The problem at this site on a four-helix bundle copper-binding protein from Acidobacteriota is one of mixed chemistry. Leucines, isoleucines and phenylalanines lie on its helices among many carboxylates and a couple of arginines, so a binder has to cover greasy surface without stranding the charges beside it. All the structures here were predicted, and the binding outcomes were computed from their interfaces rather than measured.

The target sequence: MTIPQNVRQCIEDCLQCYQVCTETSAMCLEMGGKHADPGHLTTMHDCAEICDLAAGFMSRSSEFGSELCGLCAEICRRCSESCRELAADGEFMQRCADVCEHCAESCEAISGKRRRAA

The starting design, a 64-residue minibinder: MSDRRRDRSAEELIEAAIKILERMRERRDSRGDDFDDDRAFRALERIVSRLLNRALRDRFSRKS

The predicted pose of the binder on its target:
Amino acid sequence: MTIPQNVRQCIEDCLQCYQVCTETSAMCLEMGGKHADPGHLTTMHDCAEICDLAAGFMSRSSEFGSELCGLCAEICRRCSESCRELAADGEFMQRCADVCEHCAESCEAISGKRRRAA
Amino acid sequence: MSDRRRDRSAEELIEAAIKILERMRERRDSRGDDFDDDRAFRALERIVSRLLNRALRDRFSRKS
């Protein structure tokens, strides 16, 4: 057992975020309009890609795992914000925003960077 | 017109990603340990490229 439980949980959160962002982006493309905005789609793609990358680095106990989690958290927050701007238009956008926000919090805890929150 | 505030936010994210890329590169140069890091390096480069292209498009669109 070489992976701490909190790191294992973060890996799982990243994989979930990867899957949700990938599925949600496909739905956004089908809906068109505001959902298919190139900036929004690109943000979701970057989030999915960095989450997949971070999960892999943590799974291998890479020395860069913590640094990638810091970047992953920032990208996930941007994705969550982008999805939340569209949340009034669909529950799947709200779910994607919540998943990305949760993943960002998990990644911040691993990276050692903390937001100032009450 | 607050173009600097938007561009600065995107620039900050790009700078963070570039710092990680630099550390990975420095580790390769000093250790030669570049197993899966090459795939990661390319993935980060793609993310940085997309962020930069978006920032440039936003800047041009707002100016028109």

The binder presented two helices. From helix 1, L13, A17 and I20 gathered around the target's L71, M24 lay against its F57, F64 and L68, and R23 and R27 paired with its E67 and E63. From helix 2, A40, L44 and I47 added nonpolar contacts, while R46 and R50 met the target's E49 and D46. Each candidate was built on, and compared with, the best design so far, called the template.

R27Y left predicted binding essentially unchanged, and the starting design remained the template. The arginine on helix 1 had formed a salt bridge with the target's loop residue E63 and leaned on its F64. Tyrosine kept only the F64 contact, and helix 2 lost a little packing. That salt bridge was apparently dispensable, at least with a ring there to cover F64.

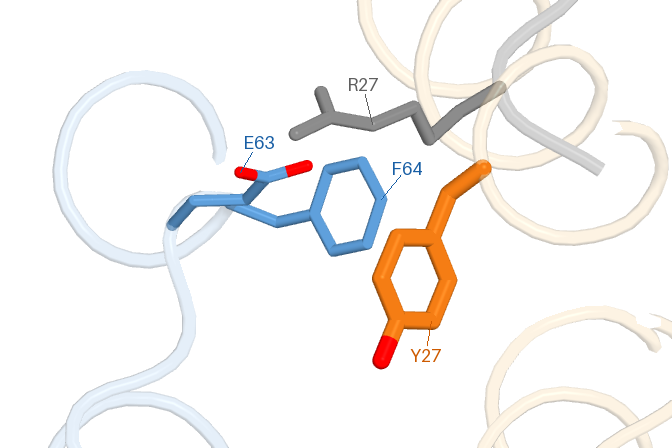
R27Y beside the target's E63 and F64, with the old side chain in gray, the new one in orange and target residues in blue. Here and below, any dashes link polar atoms that lie close in one sampled model; some don't hold up in repeat predictions, and the text doesn't count them.

The double substitution R27F/R39L was predicted to impair binding and was dropped. Phenylalanine could not pair with the target's E63, and leucine replaced a helix 2 arginine that had only grazed the target's L53. The candidate could not be placed reliably on the target, so there were no new contacts to read, and neither substitution could be blamed alone.

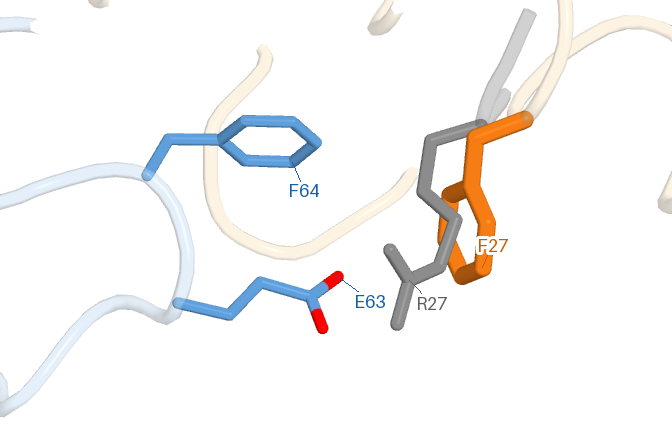
The R27F substitution, with the target's E63 and F64.

With R39I, computed binding stayed about where it was, as did the template. Isoleucine found no consistent partner in place of the arginine's glancing contact with the target's L53, and the binder's A40 and I47 each lost a contact. A nonpolar side chain was thus tolerated here, but seemed to have nothing to bury itself against.

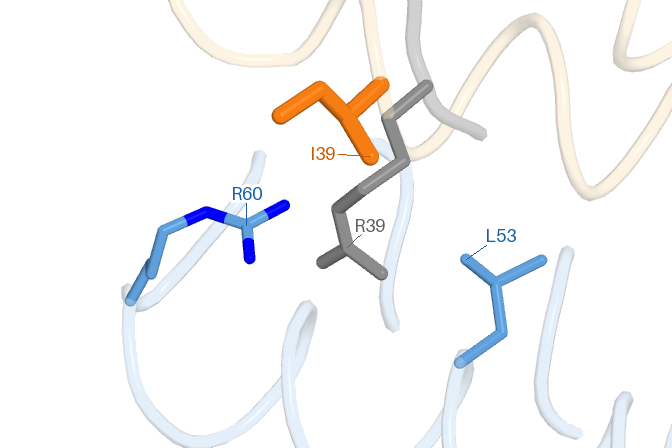
R39I, shown with the target's L53 and R60.

The I20A/R54K candidate was expected to be a weaker binder and was not kept. The binder's I20 had rested on the target's E67 and L71, while its R54, on helix 2, sat near the like charge of the target's R78. No trustworthy pose emerged. Alanine would plausibly leave a hollow over L71, whereas lysine preserves the charge at 54, but the two substitutions were never separated.

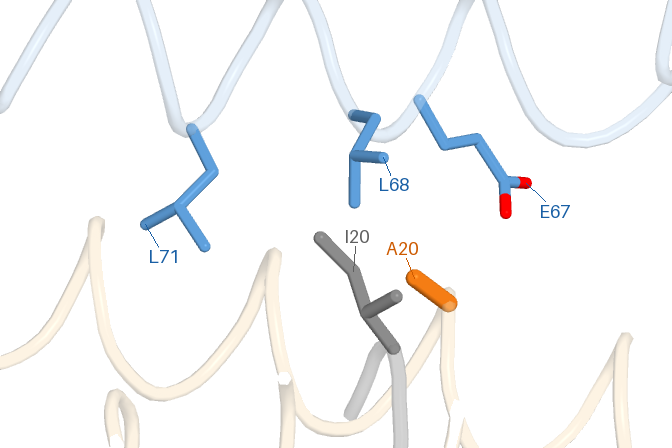
I20A and the target's E67, L68 and L71.

D36L made no appreciable difference to predicted binding and was set aside. The aspartate on helix 2 had just brushed the target's R60, and leucine made no stable contact at all. The binder's A40 also slipped off the target's L53. There had probably been little to lose at 36 in this template.

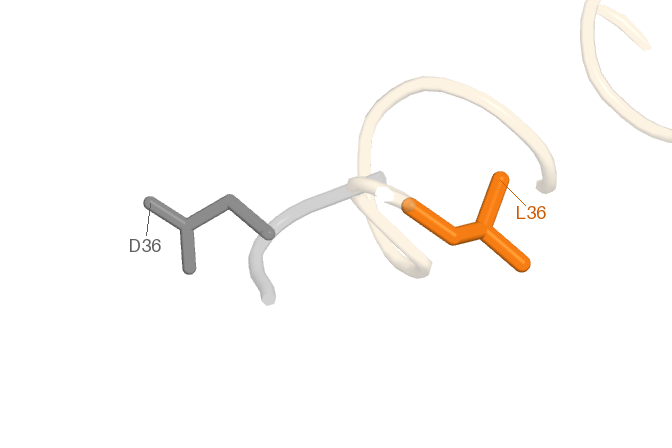
D36L, with the old binder laid onto the new pose and no target residue near enough to draw.

L13I was predicted to improve binding, and this candidate became the template. The leucine on helix 1 had touched the target's L71, E74, I75 and R78. Isoleucine retained the first three, and the backbone of the binder's R6 gained a hydrogen bond to R78. The two side chains are isomers, so the benefit presumably came from shape: branching nearer the backbone may have let this end of the helix sit more favorably.

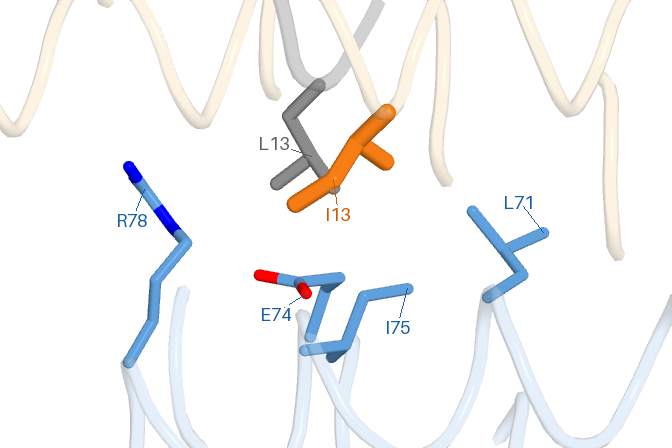
L13I among the target's L71, E74, I75 and R78.

Predicted binding was much the same after R6K, so the template kept its arginine. Lysine reproduced both interactions of this helix 1 position, the backbone hydrogen bond to the target's R78 and the salt bridge with its E85. One needs no particular side chain, and the other can be made by either cation.

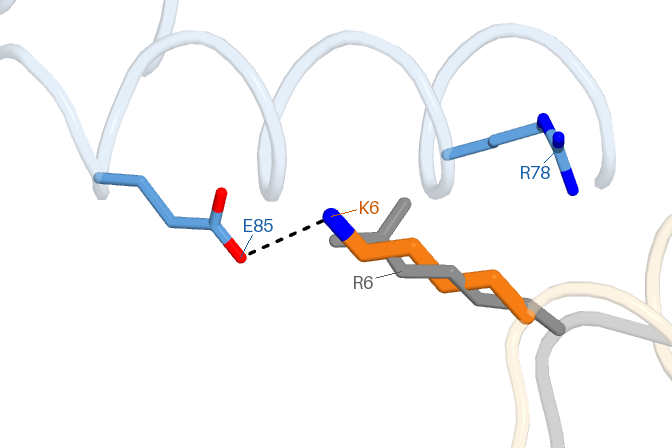
R6K with the target's R78 and E85.

A40G also had little effect on computed binding and was not adopted. The alanine methyl on helix 2 had nestled against the target's L53 and F57, which glycine only skimmed. The binder's R6 lost its links to the target's R78 and E85, and its L44 lost contact with L53. The contacts did not explain why these losses cost so little.

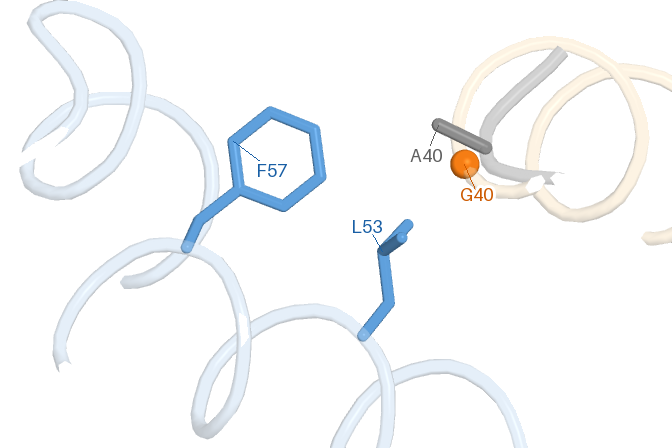
A40G next to the target's L53 and F57.

R23Y sent computed binding sharply down and was discarded. The arginine on helix 1 had formed a salt bridge with the target's E67, and with tyrosine there the binder had no dependable pose. A neutral, rigid ring may have left that carboxylate without a partner, or simply failed to fit. Either way, the same exchange had been harmless at 27, one helical turn along.

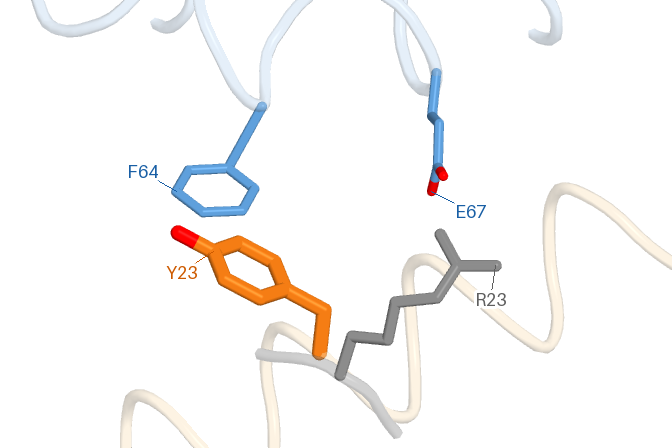
R23Y, with the target's F64 and E67.

The R6K/E12T candidate was expected to be a stronger binder and took over as the template. Lysine again preserved the contacts with the target's R78 and E85. On helix 1, a glutamate with no regular partner became a threonine lightly touching the target's E74, and the binder's R54 was no longer close to R78. Since R6K alone had been neutral, the gain pointed to E12T, by itself or in combination. Removing a negative charge near E74 may have eased repulsion.

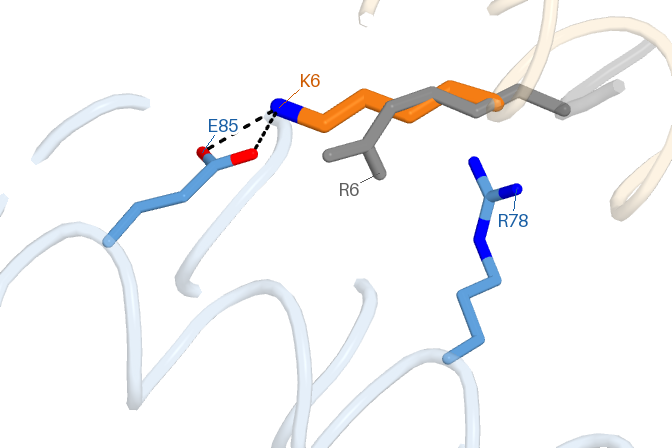
The R6K substitution of this pair, with the target's R78 and E85.

R27K did not noticeably shift predicted binding, and the arginine stayed. Lysine kept the salt bridge with the target's E63 and the contact with F64, and also lay against E63. Arginine, lysine and tyrosine could all cover part of F64, which may be why they performed alike.

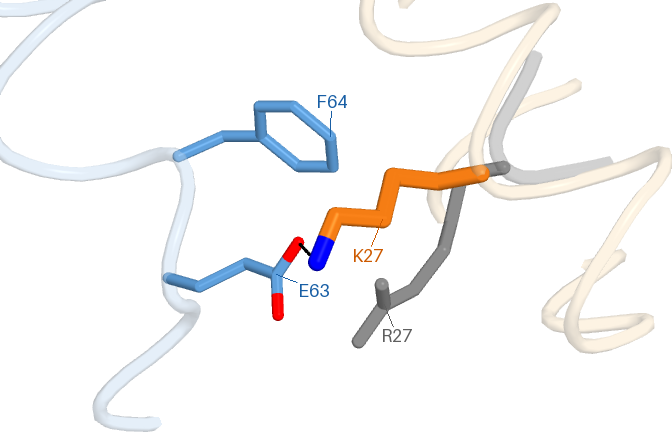
R27K beside the target's E63 and F64.

For I13R, predicted binding was greatly reduced, and the candidate was rejected. In the template, the isoleucine fitted among the target's L71, E74, I75 and R78, but with arginine no convincing complex was obtained. Although E74 might have offered a salt bridge, a long cation would probably have been forced against nonpolar side chains and close to R78. This position seemed to need a compact hydrocarbon.

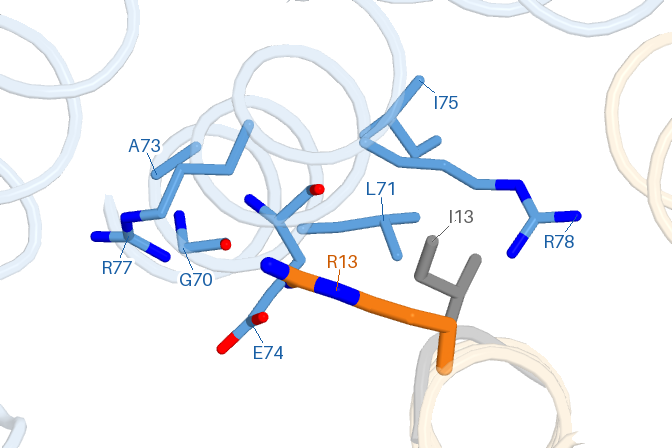
I13R laid onto the earlier design's pose, with target residues including L71, E74, I75 and R78.

A10Q was predicted to impair binding, so the template stood. The alanine on helix 1 had been at the edge of contact with the target's R78, whereas glutamine lay against it and formed a hydrogen bond. However, the binder's I13 lost its contact with R78. The binder's R54 gained hydrogen bonds to the target's T43 and the backbone of G39, but again came near R78's positive charge. The new bonds apparently did not pay for the rearrangement.

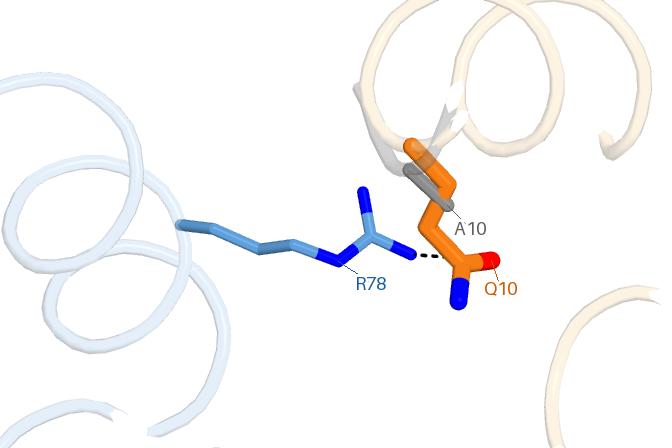
A10Q and the target's R78.

Computed binding went down with S9W, which was likewise left behind. Tryptophan pressed against the target's R78, which the serine on helix 1 had scarcely reached, and the binder's M1 and M24 picked up contacts with R78 and L68, respectively. In exchange, R78 lost both the backbone hydrogen bond from the binder's K6 and its contact with I13. An indole can stack well on arginine, but here it seemed to displace better interactions.

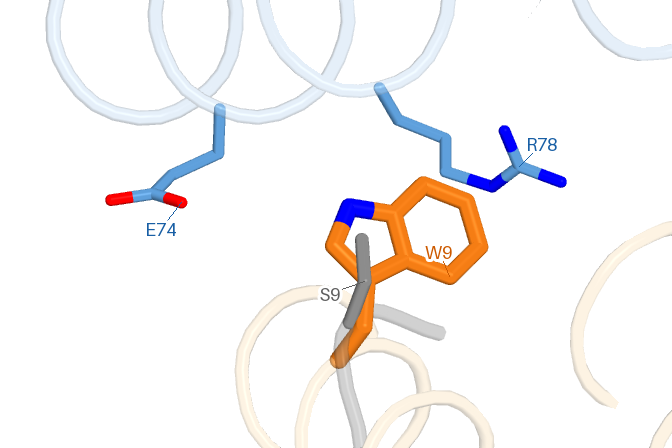
S9W with the target's E74 and R78.

R39K left predicted binding effectively level, and the template was retained. Neither arginine nor lysine held a persistent contact with the target from this helix 2 position. Together with the isoleucine result, this suggested that residue 39 contributed little.

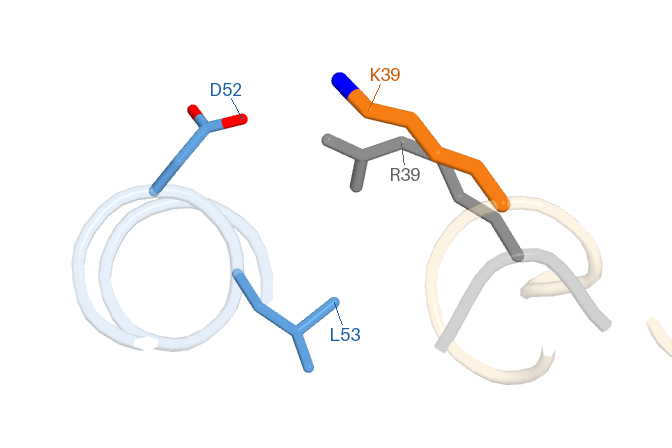
R39K, shown with the target's D52 and L53.

The M24W candidate was expected to be a weaker binder and went no further. Methionine had reached from helix 1 to the target's F57 and F64. Tryptophan kept F64, touched L68 and hydrogen-bonded to E67, but gave up F57. The binder's I13 and I20 lost contact with the target's L71 and L68, respectively. Its R31 gained a salt bridge with the target's E63, while its R39 approached the like-charged R60. The rigid indole may have disturbed packing along the helix that flexible methionine allowed.

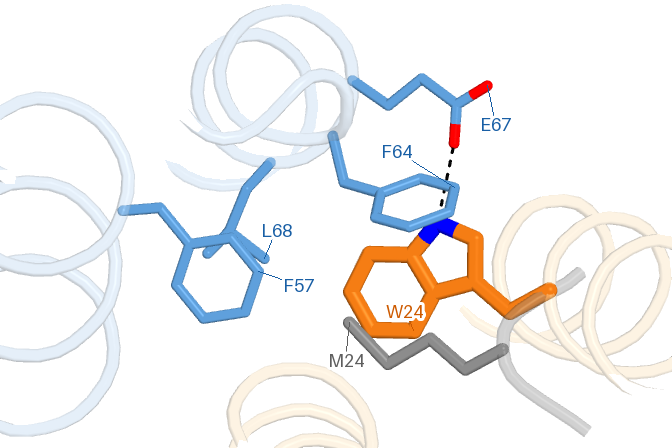
M24W among the target's F57, F64, E67 and L68.

With D36H, predicted binding was improved, and the substitution was carried into the template. By this stage the aspartate both touched the target's R60 and formed a salt bridge with it. Histidine kept the contact without the ion pair. An exposed salt bridge is often worth little, and a flat, polar ring may have suited the guanidinium better. Leucine, tried on an earlier template, had made no such contact and brought no gain.

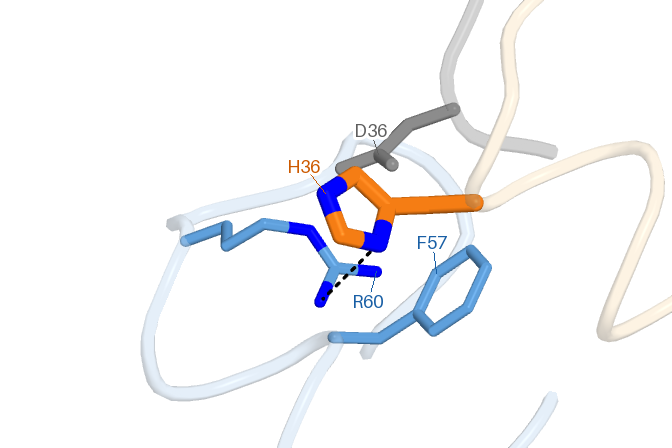
D36H beside the target's F57 and R60.

Computed binding went up with D38R, and this candidate became the template in turn. Neither side chain at this helix 2 position made lasting contact with the target. Elsewhere, the binder's L44 gained contact with the target's L71, and its A43 lost contact with L53. The contacts offered no direct explanation. A more positive binder may have suited the largely acidic site, or the substitution may have slightly reseated the helix.

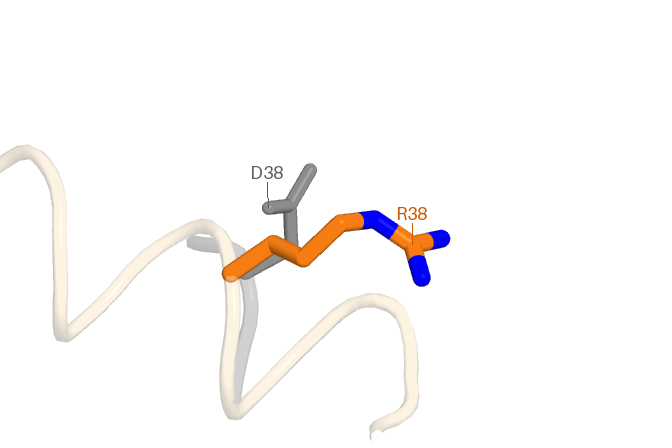
D38R, with no target residue close enough to be drawn.

A10D reduced predicted binding and was not taken forward. Aspartate turned the alanine's faint contact with the target's R78 into a salt bridge, but the hydrogen bonds to R78 from the binder's S9 and K6 backbone disappeared. So did a salt bridge between the binder's R5 and the target's E81, and the binder's R54 once more lay near R78. As with glutamine, engaging R78 from position 10 appeared to upset its other partners.

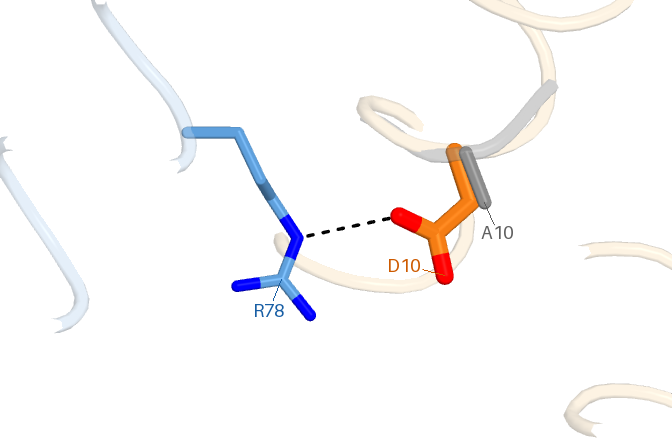
A10D and the target's R78.

The best design overall was therefore the template carrying R6K/E12T/L13I/D36H/D38R. Its interface was predicted with confidence, and it was expected to be a much stronger binder than the starting design.

Its sequence: MSDRRKDRSAETIIEAAIKILERMRERRDSRGDDFHDRRAFRALERIVSRLLNRALRDRFSRKS

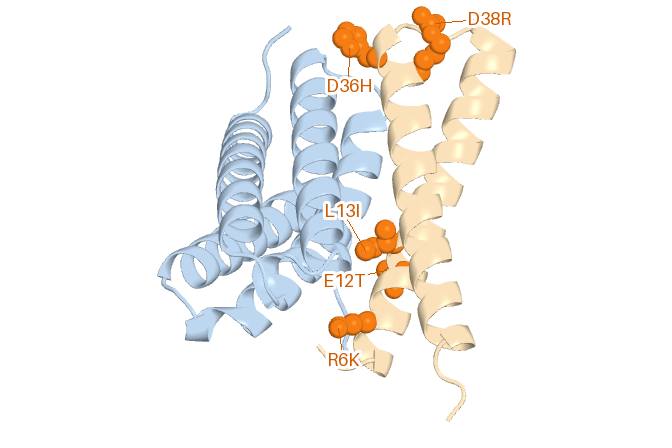
The final complex, with the target in pale blue, the binder in pale orange and the side chains that differ from the start as orange spheres.

The predictions favored a binder that covered the target's nonpolar strip, from L53, F57 and F64 to L68, L71 and I75, with moderately sized side chains. In the final model these were the binder's I13, A17, I20 and M24 on helix 1, and A40, L44 and I47 on helix 2. Position 13 did best with isoleucine and very poorly with arginine, and 24 preferred methionine to tryptophan. The case for isoleucine at 20 rested on its contacts and a double substitution.

Around that strip, the favored designs set cations against the target's carboxylates. The binder's R23, paired with the target's E67, looked the most important to preserve. Position 27 accepted lysine or tyrosine, and position 6 either arginine or lysine. The binder's R46 and R50 held the target's E49 and D46 but were never varied. At the margins, the predictions favored replacing acidic residues, with histidine at 36, arginine at 38 and probably threonine at 12.

The thing to avoid, on these predictions, was crowding the target's R78. Small residues at binder positions 9 and 10 left it free to meet I13 and the backbone of K6, whereas a larger side chain lowered computed binding even when it made an attractive contact of its own.